Target, an SGNH hydrolase-type esterase domain-containing protein from an Acidobacteriota bacterium: MSAVEVHSSTARGAVVAFGDSITDGSCATPDGHDRWEDVLYARLAAAGARLGMINAGIGGNTVIRVPPVGSVPGVERLDRDVLSLAGITHVIIFLGTNDLRREATAEQVIAGLEEIVGRIKAQGLKVIGTTIIPRNPKPRGGLPPELGFGPERNARRHAINEWARNNTELDALIDFDAVTQDPDDPDFIYPPYDCDGIHPNVFGYAAMGRSIDLGVFGVSQ

Starting binder, a nanobody: QVQLVESGGGSVQAGGSLRLSCAASGVTSSNYVMGWFRQAPGKQREFVAAIFLRNGKTYYADSVKGRFTITRDNAKNTMYLQMDSLKPEDTAVYYCNARDRSGPVPGPRYWGQGTQVTVSS

This is the structural model for those sequences.
């Protein structure tokens, strides 16, 4: 995980990408600046938005504490990794896939996300939700079945995503699920965007970063 | 343009109560979040409580939940923090804070000068 506070005499603020391995950049090019938040930052910079970008992605991270515990869950690290940062204005929350992999219910994940949303808003920050992208075993057994999402885990994923799409407490929603799903099957990653059944490849990351409405940040398109 | 002036700080024994006030000028929109932060010597400033002016919804840090109550008098543009069951660890300088959330990018944080609260054991 890498977090850099951005301070500039001309900066209007900074956006925190608060997420897991898909934010930390698994399957991206090392030092290639091709994660979805890098693509977003490049677009903001080109538009003169004067907003920094802070990566708070941790591989394997969950919203809530569910065994097996690998990293400090989102609800527990929010103060340390996000709210303590000076000069921030927006938080994009992109978590939940690893909770579902650990068999959390949709209700458990939603409760954790609601707590995170409330705490961000209480700081006067803008809170931006996302949708959990498809996570399926590869057809030929590349990803172990226990890591992928079968019908039950996908039903939970869809339930959380519908909650996010209808959640009026969010200042905005970025629908990464809609961007990355196979047009013919919403339970699968669109194959040209798929790295390993869990993570997007660089083309998927680019599509995700390009999909974001810059109007969320006060930039006209 | 936003000016915030705290009052009501002082010294009190553990278990006692204090009420802080924050007189605000320039807070003319319901899209502000107002609140309290505190800072003990040698520590980072920490969130205490907030109130959304639009709907009155309140938020509290876990350390003060159930003991502190934030309220606002819209007619007087004054925010209050009622602090009950005070503990020595509540000793800090308390700062009033306001932030406009009306645009796609929140405005700057505005701070008062702070008011000292000292809780003796």
């Amino acid at each position: 995980m890498s977090a850099v506070e951005v301070h500039s005499s001309t900066a209007r603020g900074a956006v925190v990408a608060f997420g897991d391995s898909i934010t930390d950049g698994s399957c991206a090019t090392p030092d290639g600046h091709d994660r979805w938040e890098d693509v977003l930052y490049a677009r903001l910079a080109a538009a003169g938005a004067r907003l920094g970008m802070i990566n708070a992605g941790i591989g394997g991270n969950t919203v809530i504490r569910v065994p097996p515990v690998g990293s400090v869950p989102g609800v527990e690290r929010l103060d340390r990794d996000v709210l303590s940062l000076a000069g921030i204005t927006h938080v994009i929350i992109f978590l939940g896939t690893n909770d579902l992999r650990r068999e959390a219910t949709a209700e458990q994940v939603i409760a954790g996300l609601e707590e995170i949303v409330g705490r961000i808003k209480a700081q006067g920050l803008k809170v931006i939700g996302t949708t959990i992208i498809p996570r399926n075993p590869k057809p030929r057994g590349g990803l172990p079945p226990e890591l992928g999402f079968g019908p039950e885990r996908n039903a939970r994923r869809h339930a959380i995503n519908e909650w996010a799409r209808n959640n009026t407490e969010l200042d905005a929603l970025i629908d990464f699920d809609a961007v990355t799903q196979d047009p013919d099957d919403p339970d699968f990653i669109y194959p040209p965007y798929d790295c390993d059944g869990i993570h997007p490849n660089v083309f998927g990351y680019a599509a995700m970063g390009r999909s974001i409405d810059l109007g969320v940040f006060g930039v006209s398109q | 343009q936003v000016q915030l002036v705290e009052s009501g700080g002082g010294s009190v024994q553990a278990g006692g109560s204090l009420r802080l006030s924050c007189a605000a000028s320039g807070v003319t929109s319901s899209n502000y979040v107002m609140g309290w932060f505190r800072q003990a010597p040698g520590k980072q400033r920490e969130f205490v409580a907030a109130i959304f002016l639009r709907n009155g919804k309140t938020y509290y840090a876990d350390s003060v939940k159930g003991r502190f109550t934030i309220t606002r008098d819209n007619a007087k543009n004054t925010m209050y923090l009622q602090m009950d069951s005070l503990k020595p660890e509540d000793t800090a300088v308390y700062y009033c804070n306001a932030r406009d959330r009306s645009g796609p990018v929140p405005g700057p944080r505005y701070w008062g000068q702070g008011t000292q609260v000292t809780v003796s054991s």

The site centres on the target's Gly118 to Lys126, where a helix runs through a short loop into a strand, with Arg12, Thr89, His90, Asp171 and Phe217 nearby. The binder's framework and CDR2 cover the helix end, while its CDR3 follows the loop and strand. Residues are numbered sequentially along each chain, not by an antibody scheme.

All complexes here are computed models, and all outcomes are predictions rather than measurements. Each candidate makes paired swaps in the template, the best binder so far, and is compared with it.

The first candidate combines R99I and R101E, and is predicted to bind worse. Ile99 keeps the old contact with target Gly124. Glu101 trades arginine's salt bridge to target Asp171 for one to Lys121 and drops the hydrogen bond to the Leu125 backbone. New hydrogen bonds form elsewhere, but binder Val105 leaves target Arg12 and Thr89, and binder Pro104 leaves target Phe217. Looser CDR3 packing may outweigh the polar gains.

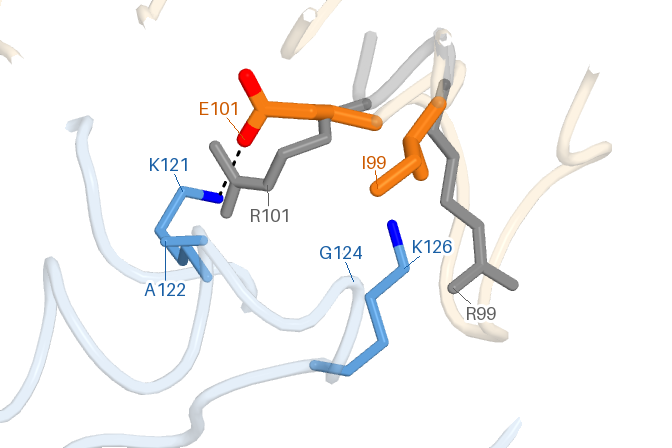
R99I and R101E beside target Lys121, Gly124 and Lys126, with the template laid onto the candidate's pose, old side chains in gray, new ones in orange and target residues in blue. Throughout, dashed lines are the polar contacts of just the one model drawn; the text follows the consensus of the predictions, so the two can differ.

A50P with F52Y gives a large predicted loss. In the template, both binder positions rest against target Ala122, and Phe52 also meets target Lys121. The candidate has no reliable placement, so its contacts are unknown. Proline could distort the strand leading into CDR2, and tyrosine's hydroxyl may be hard to accommodate against the helix.

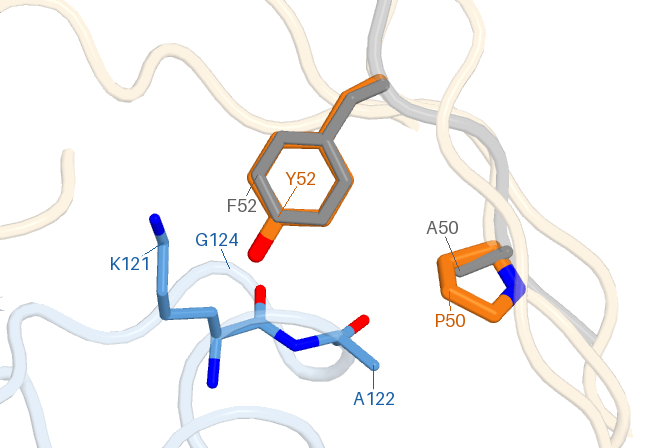
A50P and F52Y overlaid on the template's pose, near target Lys121, Ala122 and Gly124.

Swapping in F52R and Y59N is predicted to be very damaging. The two binder rings cover target Gly118, Lys121 and Ala122, and the model cannot position the candidate with confidence. Glycine and alanine offer no side-chain partners for polar groups, so broad aromatic faces probably suit this surface better.

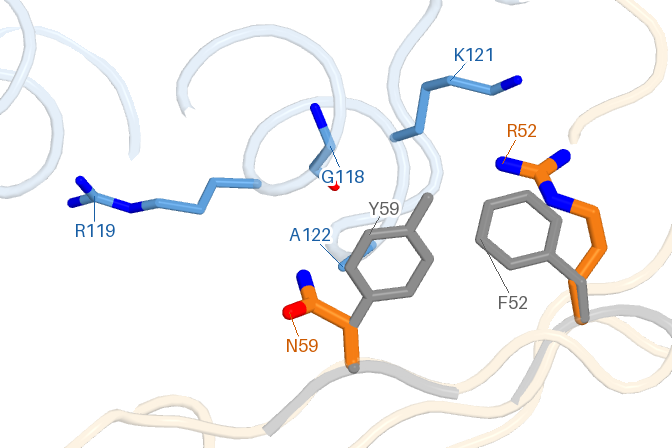
F52R and Y59N on the template's pose, with target Gly118, Arg119, Lys121 and Ala122.

For V105W with P106D, the predicted effect is strongly negative. Binder Val105 sits among target Arg12, Thr89 and His90, and binder Pro106 against target Thr89, Leu125 and Lys126. No dependable complex emerges after the swaps. Tryptophan may be too bulky, while aspartate removes proline's backbone restraint and brings charge to a packed position.

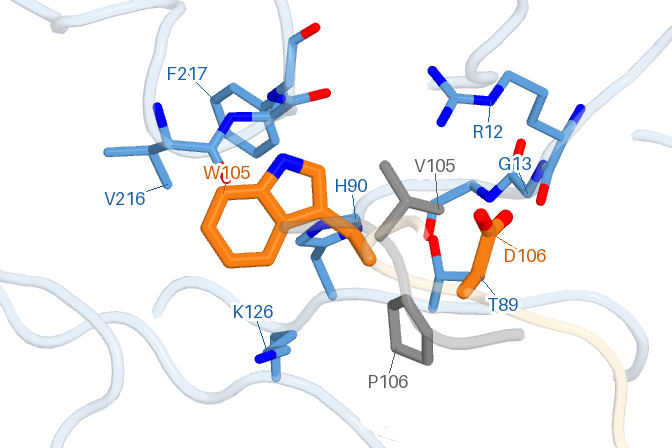
V105W and P106D on the template's pose, among target residues including Arg12, Thr89, His90 and Lys126.

The candidate carrying R101Y and P104Y is predicted to bind much worse, and its placement is uncertain. Tyrosine cannot reproduce the salt bridge from binder Arg101 to target Asp171. Binder Pro104 lies against target Phe217 and Gly218 while its backbone bonds to His90, an arrangement that a large ring might crowd.

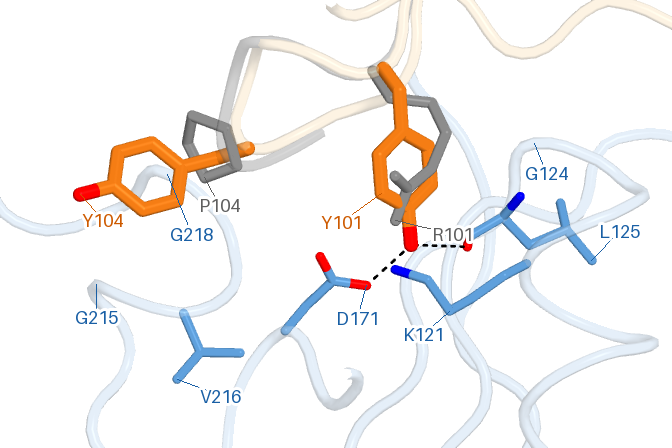
R101Y and P104Y with target residues including Lys121, Leu125, Asp171, Val216 and Gly218.

Together, A50E and Y59N are predicted to be very harmful. Binder Ala50 and Tyr59 both contact target Ala122, with the tyrosine extending over Gly118. Without a trustworthy model of the new contacts, a plausible reading is that glutamate buries an unpaired charge while asparagine leaves part of the helix uncovered.

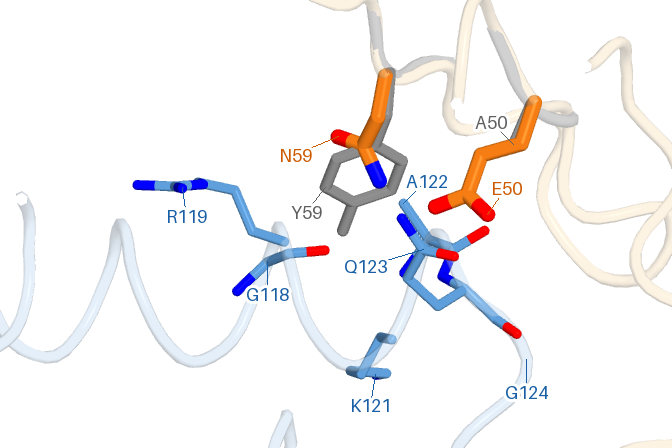
A50E and Y59N superimposed on the template's pose, facing target Gly118, Ala122 and their neighbours.

Y59L paired with R101N brings a large predicted loss. Leu59 still touches target Gly118 and Ala122. Asn101 keeps the backbone hydrogen bond to target Lys126 and adds packing and another hydrogen bond there, but loses arginine's links to Gly124, Leu125 and Asp171. Those losses or leucine's smaller surface may matter, although the contacts do not clearly explain so steep a drop.

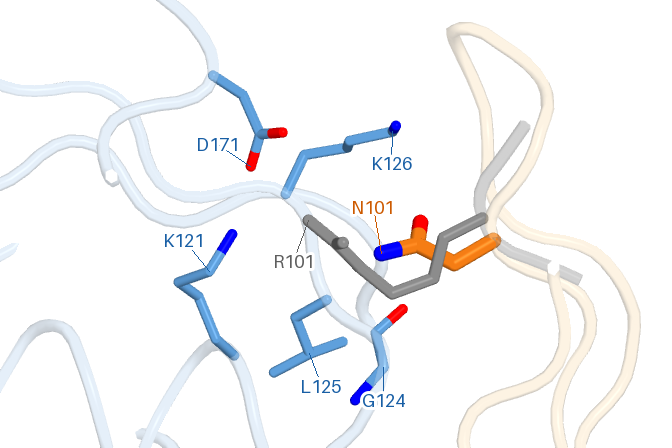
R101N beside target Lys121, Gly124, Leu125, Lys126 and Asp171.

R101V paired with R109N brings a predicted gain, and this candidate becomes the template. Val101 retains the contact with target Gly124 and the backbone bond to Lys126, giving up the Asp171 salt bridge and the Leu125 bond. Asn109 makes no lasting contact, whereas arginine bonded to the backbone of target Gln123. Lost bonds cannot explain a gain. Removing positive charge near target Lys126 may contribute, but the Glu101 and Asn101 candidates do that too, so valine's shape or the change at 109 may also be involved.

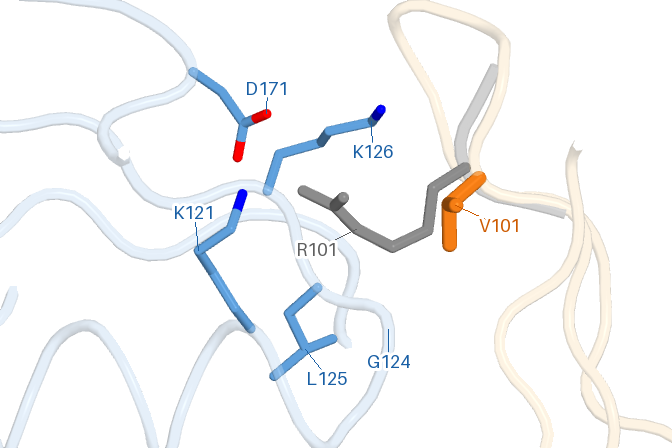
R101V beside target Lys121, Gly124, Leu125, Lys126 and Asp171.

On this template, V33I and P104I are predicted to be highly damaging. Binder Val33, in CDR1, only grazes target Ala122 and Gly124, while binder Pro104 bonds to target His90 and rests on Gly218. The candidate finds no convincing pose. Both swaps stay nonpolar, which suggests trouble with added bulk or loop shape.

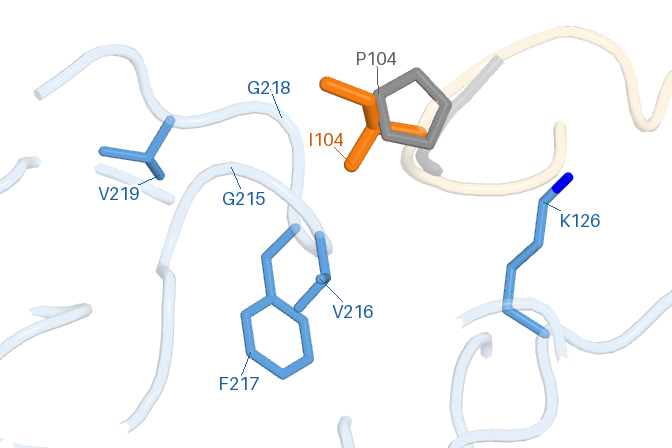
P104I on the template's pose, near target Lys126 and Gly215 through Val219.

With V101Y and P106D, the nanobody is predicted to bind far worse. The swaps replace compact residues that meet target Gly124, Thr89 and Lys126, and the resulting complex is too uncertain to read. Each new residue has already appeared in another losing pair, which casts suspicion on both without separating their effects.

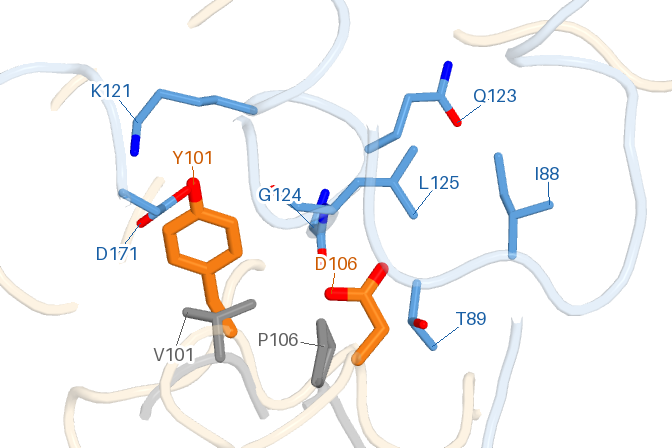
V101Y and P106D overlaid on the template's pose, with target residues including Thr89, Gly124, Leu125 and Asp171.

The predicted effect of A50V plus Y59E is negative. The binder adopts a different pose: its Val50 meets target Pro192 instead of Ala122, and its Glu59 meets target Phe203 instead of Gly118 and Ala122. Extra bulk and charge may spoil the fit against the original helix, leaving a poorer alternative.

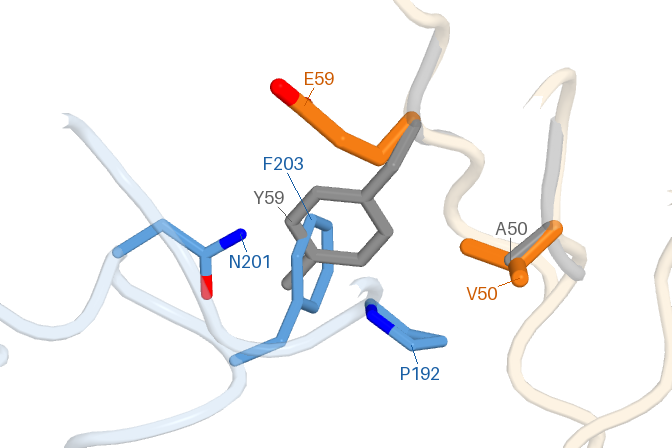
A50V and Y59E near target Pro192, Asn201 and Phe203, with the template laid onto the candidate's pose.

A double glutamine swap, V105Q and P106Q, produces a large predicted loss. The template's valine and proline supply compact packing against target Arg12, Thr89, His90 and Lys126. The candidate cannot be placed reliably, perhaps because flexible polar side chains neither fill that space well nor hold the loop's shape.

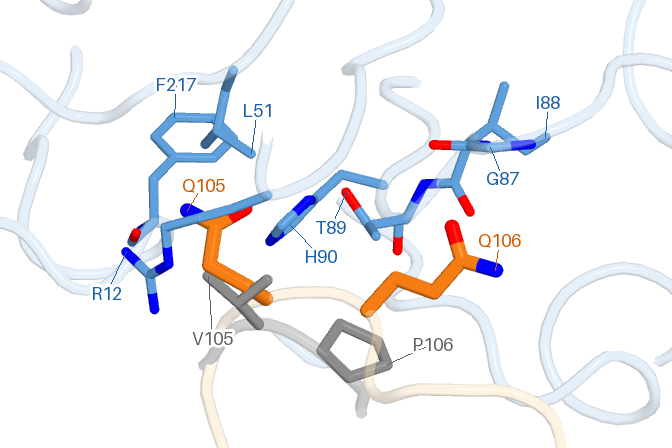
V105Q and P106Q on the template's pose, surrounded by target residues including Arg12, Leu51, Thr89 and His90.

F52G alongside P106T is predicted to be severely harmful. Glycine removes the binder ring that lies against target Lys121, and threonine replaces the proline touching target Thr89 and Lys126. No clear binding mode remains. Both swaps give the backbone more freedom, so CDR2 and CDR3 may be loosened at once.

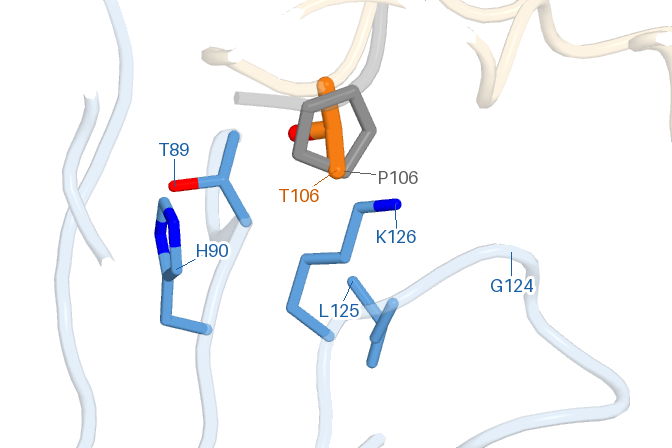
P106T on the template's pose, beside target Thr89, His90 and Gly124 through Lys126.

V101R alongside P104A is predicted to be advantageous, and both swaps join Asn109 in the template. The restored Arg101 regains its salt bridge to target Asp171 and its bond to the Leu125 backbone, and it packs against target Lys126 despite their like charges. Ala104 preserves the backbone bond to target His90, with its packing shifted from Gly218 to Phe217. Alanine may let the loop settle around arginine's polar network, though either swap could account for the gain.

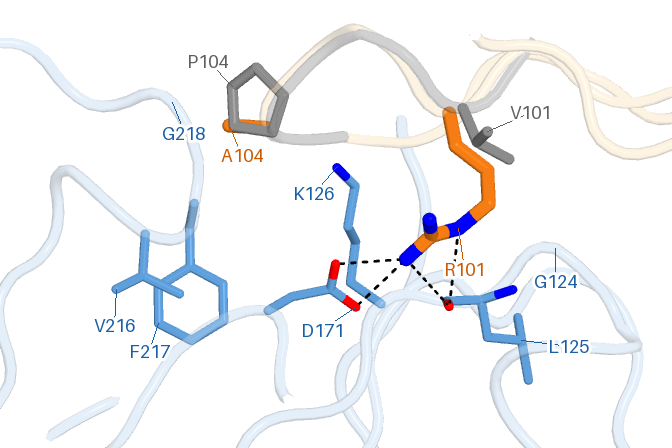
V101R and P104A with target Gly124 through Lys126, Asp171 and Val216 through Gly218.

The candidate with Y59R and R99L is predicted to bind much worse. In the current template, binder Arg99 contacts target Gly124 and bonds to the Ile88 backbone, a bond that leucine's side chain cannot make. Arginine at binder position 59 also replaces the ring covering target Gly118 and Ala122. Either change could be costly, but the new pose is too doubtful to tell.

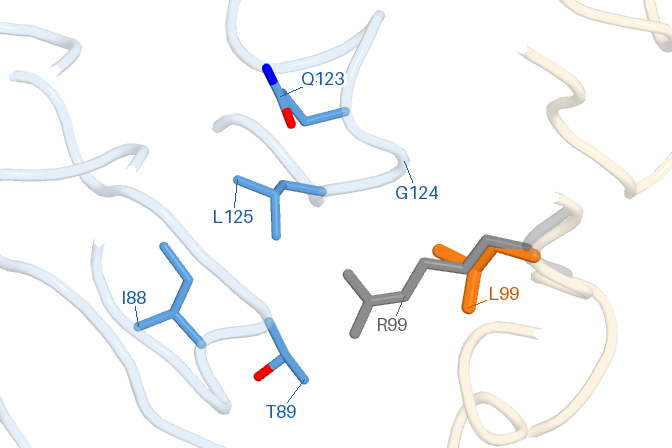
R99L superimposed on the template's pose, near target Ile88, Thr89 and Gln123 through Leu125.

For V33L with A50L, the predicted effect is strongly negative. The binder changes pose, and both positions leave target Ala122. Its Leu33 now merely brushes target Glu162, and its Leu50 skims target His158 and Glu162. The original interface probably lacks room for these larger side chains.

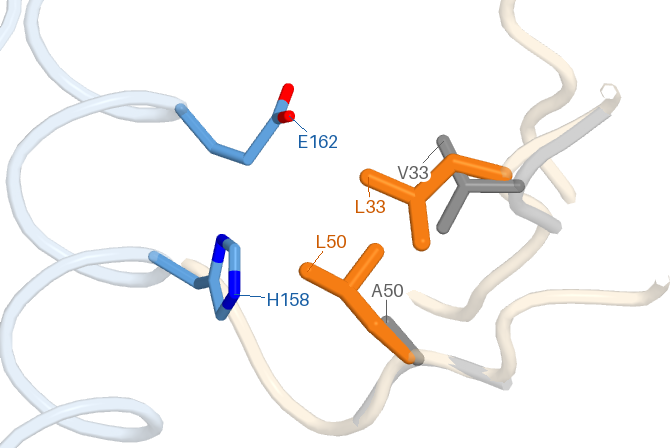
V33L and A50L near target His158 and Glu162, with the template laid onto the candidate's pose.

Combining A104N and V105F gives a predicted loss. Asn104 keeps the backbone bond to target His90 but moves from Phe217 to Val216 and Gly218. Phe105 retains valine's partners and also reaches target Leu51. Binder Arg101 shifts its packing from target Lys126 to Lys121, and binder Val33 and Arg99 gain contacts at the helix end. The contacts offer no clear explanation, though the larger residues may strain the loop.

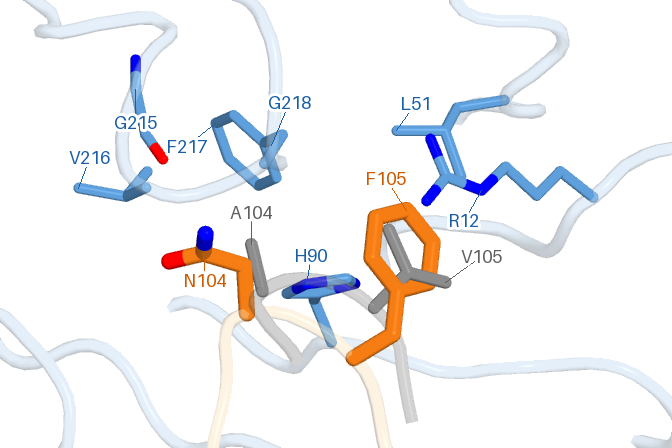
A104N and V105F among target Arg12, Leu51, His90 and Gly215 through Gly218.

The best design overall is the template left by V101R and P104A: QVQLVESGGGSVQAGGSLRLSCAASGVTSSNYVMGWFRQAPGKQREFVAAIFLRNGKTYYADSVKGRFTITRDNAKNTMYLQMDSLKPEDTAVYYCNARDRSGAVPGPNYWGQGTQVTVSS

Because position 101 returns to arginine, this design differs from the start only by P104A and R109N. It is predicted to bind far better than the starting nanobody, and its interface is modelled with confidence.

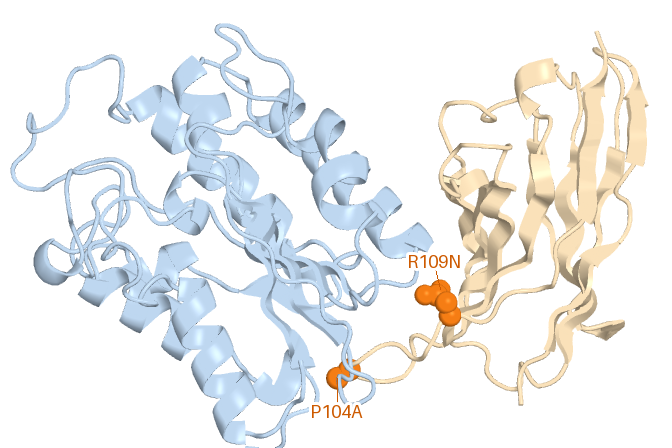
The whole final complex, with the target in pale blue, the binder in pale orange and the P104A and R109N side chains as orange spheres.

Against this target, the predictions favor a close nonpolar cover over the helix end. Binder Phe37, Phe47, Phe52 and Tyr59 lay rings against target Gly118 and Lys121 through Gln123, with a small Ala50 facing target Ala122. Every candidate that alters binder position 33, 50, 52 or 59 fares worse, while 37 and 47 are untested. At the edge, binder Lys57 forms a salt bridge with target Glu169.

In CDR3, they favor backbone hydrogen bonds from binder positions 101 and 103 to target Lys126, and from 104 to target His90. Binder Arg99 reaches the backbone of target Ile88, and binder Arg101 reaches target Asp171, although valine at 101 also appears in an improved candidate. The compact binder run of Ala104, Val105 and Pro106 fits against target Phe217, Arg12, Thr89 and His90, and binder position 109 needs no steady contact.

Since all swaps come in pairs, cautions about single residues remain inferences. On the binder, the predictions argue against enlarging 33 or 50, losing the rings at 52 and 59, placing glutamate, asparagine or tyrosine at 101, and putting bulky or polar side chains at 104 through 106.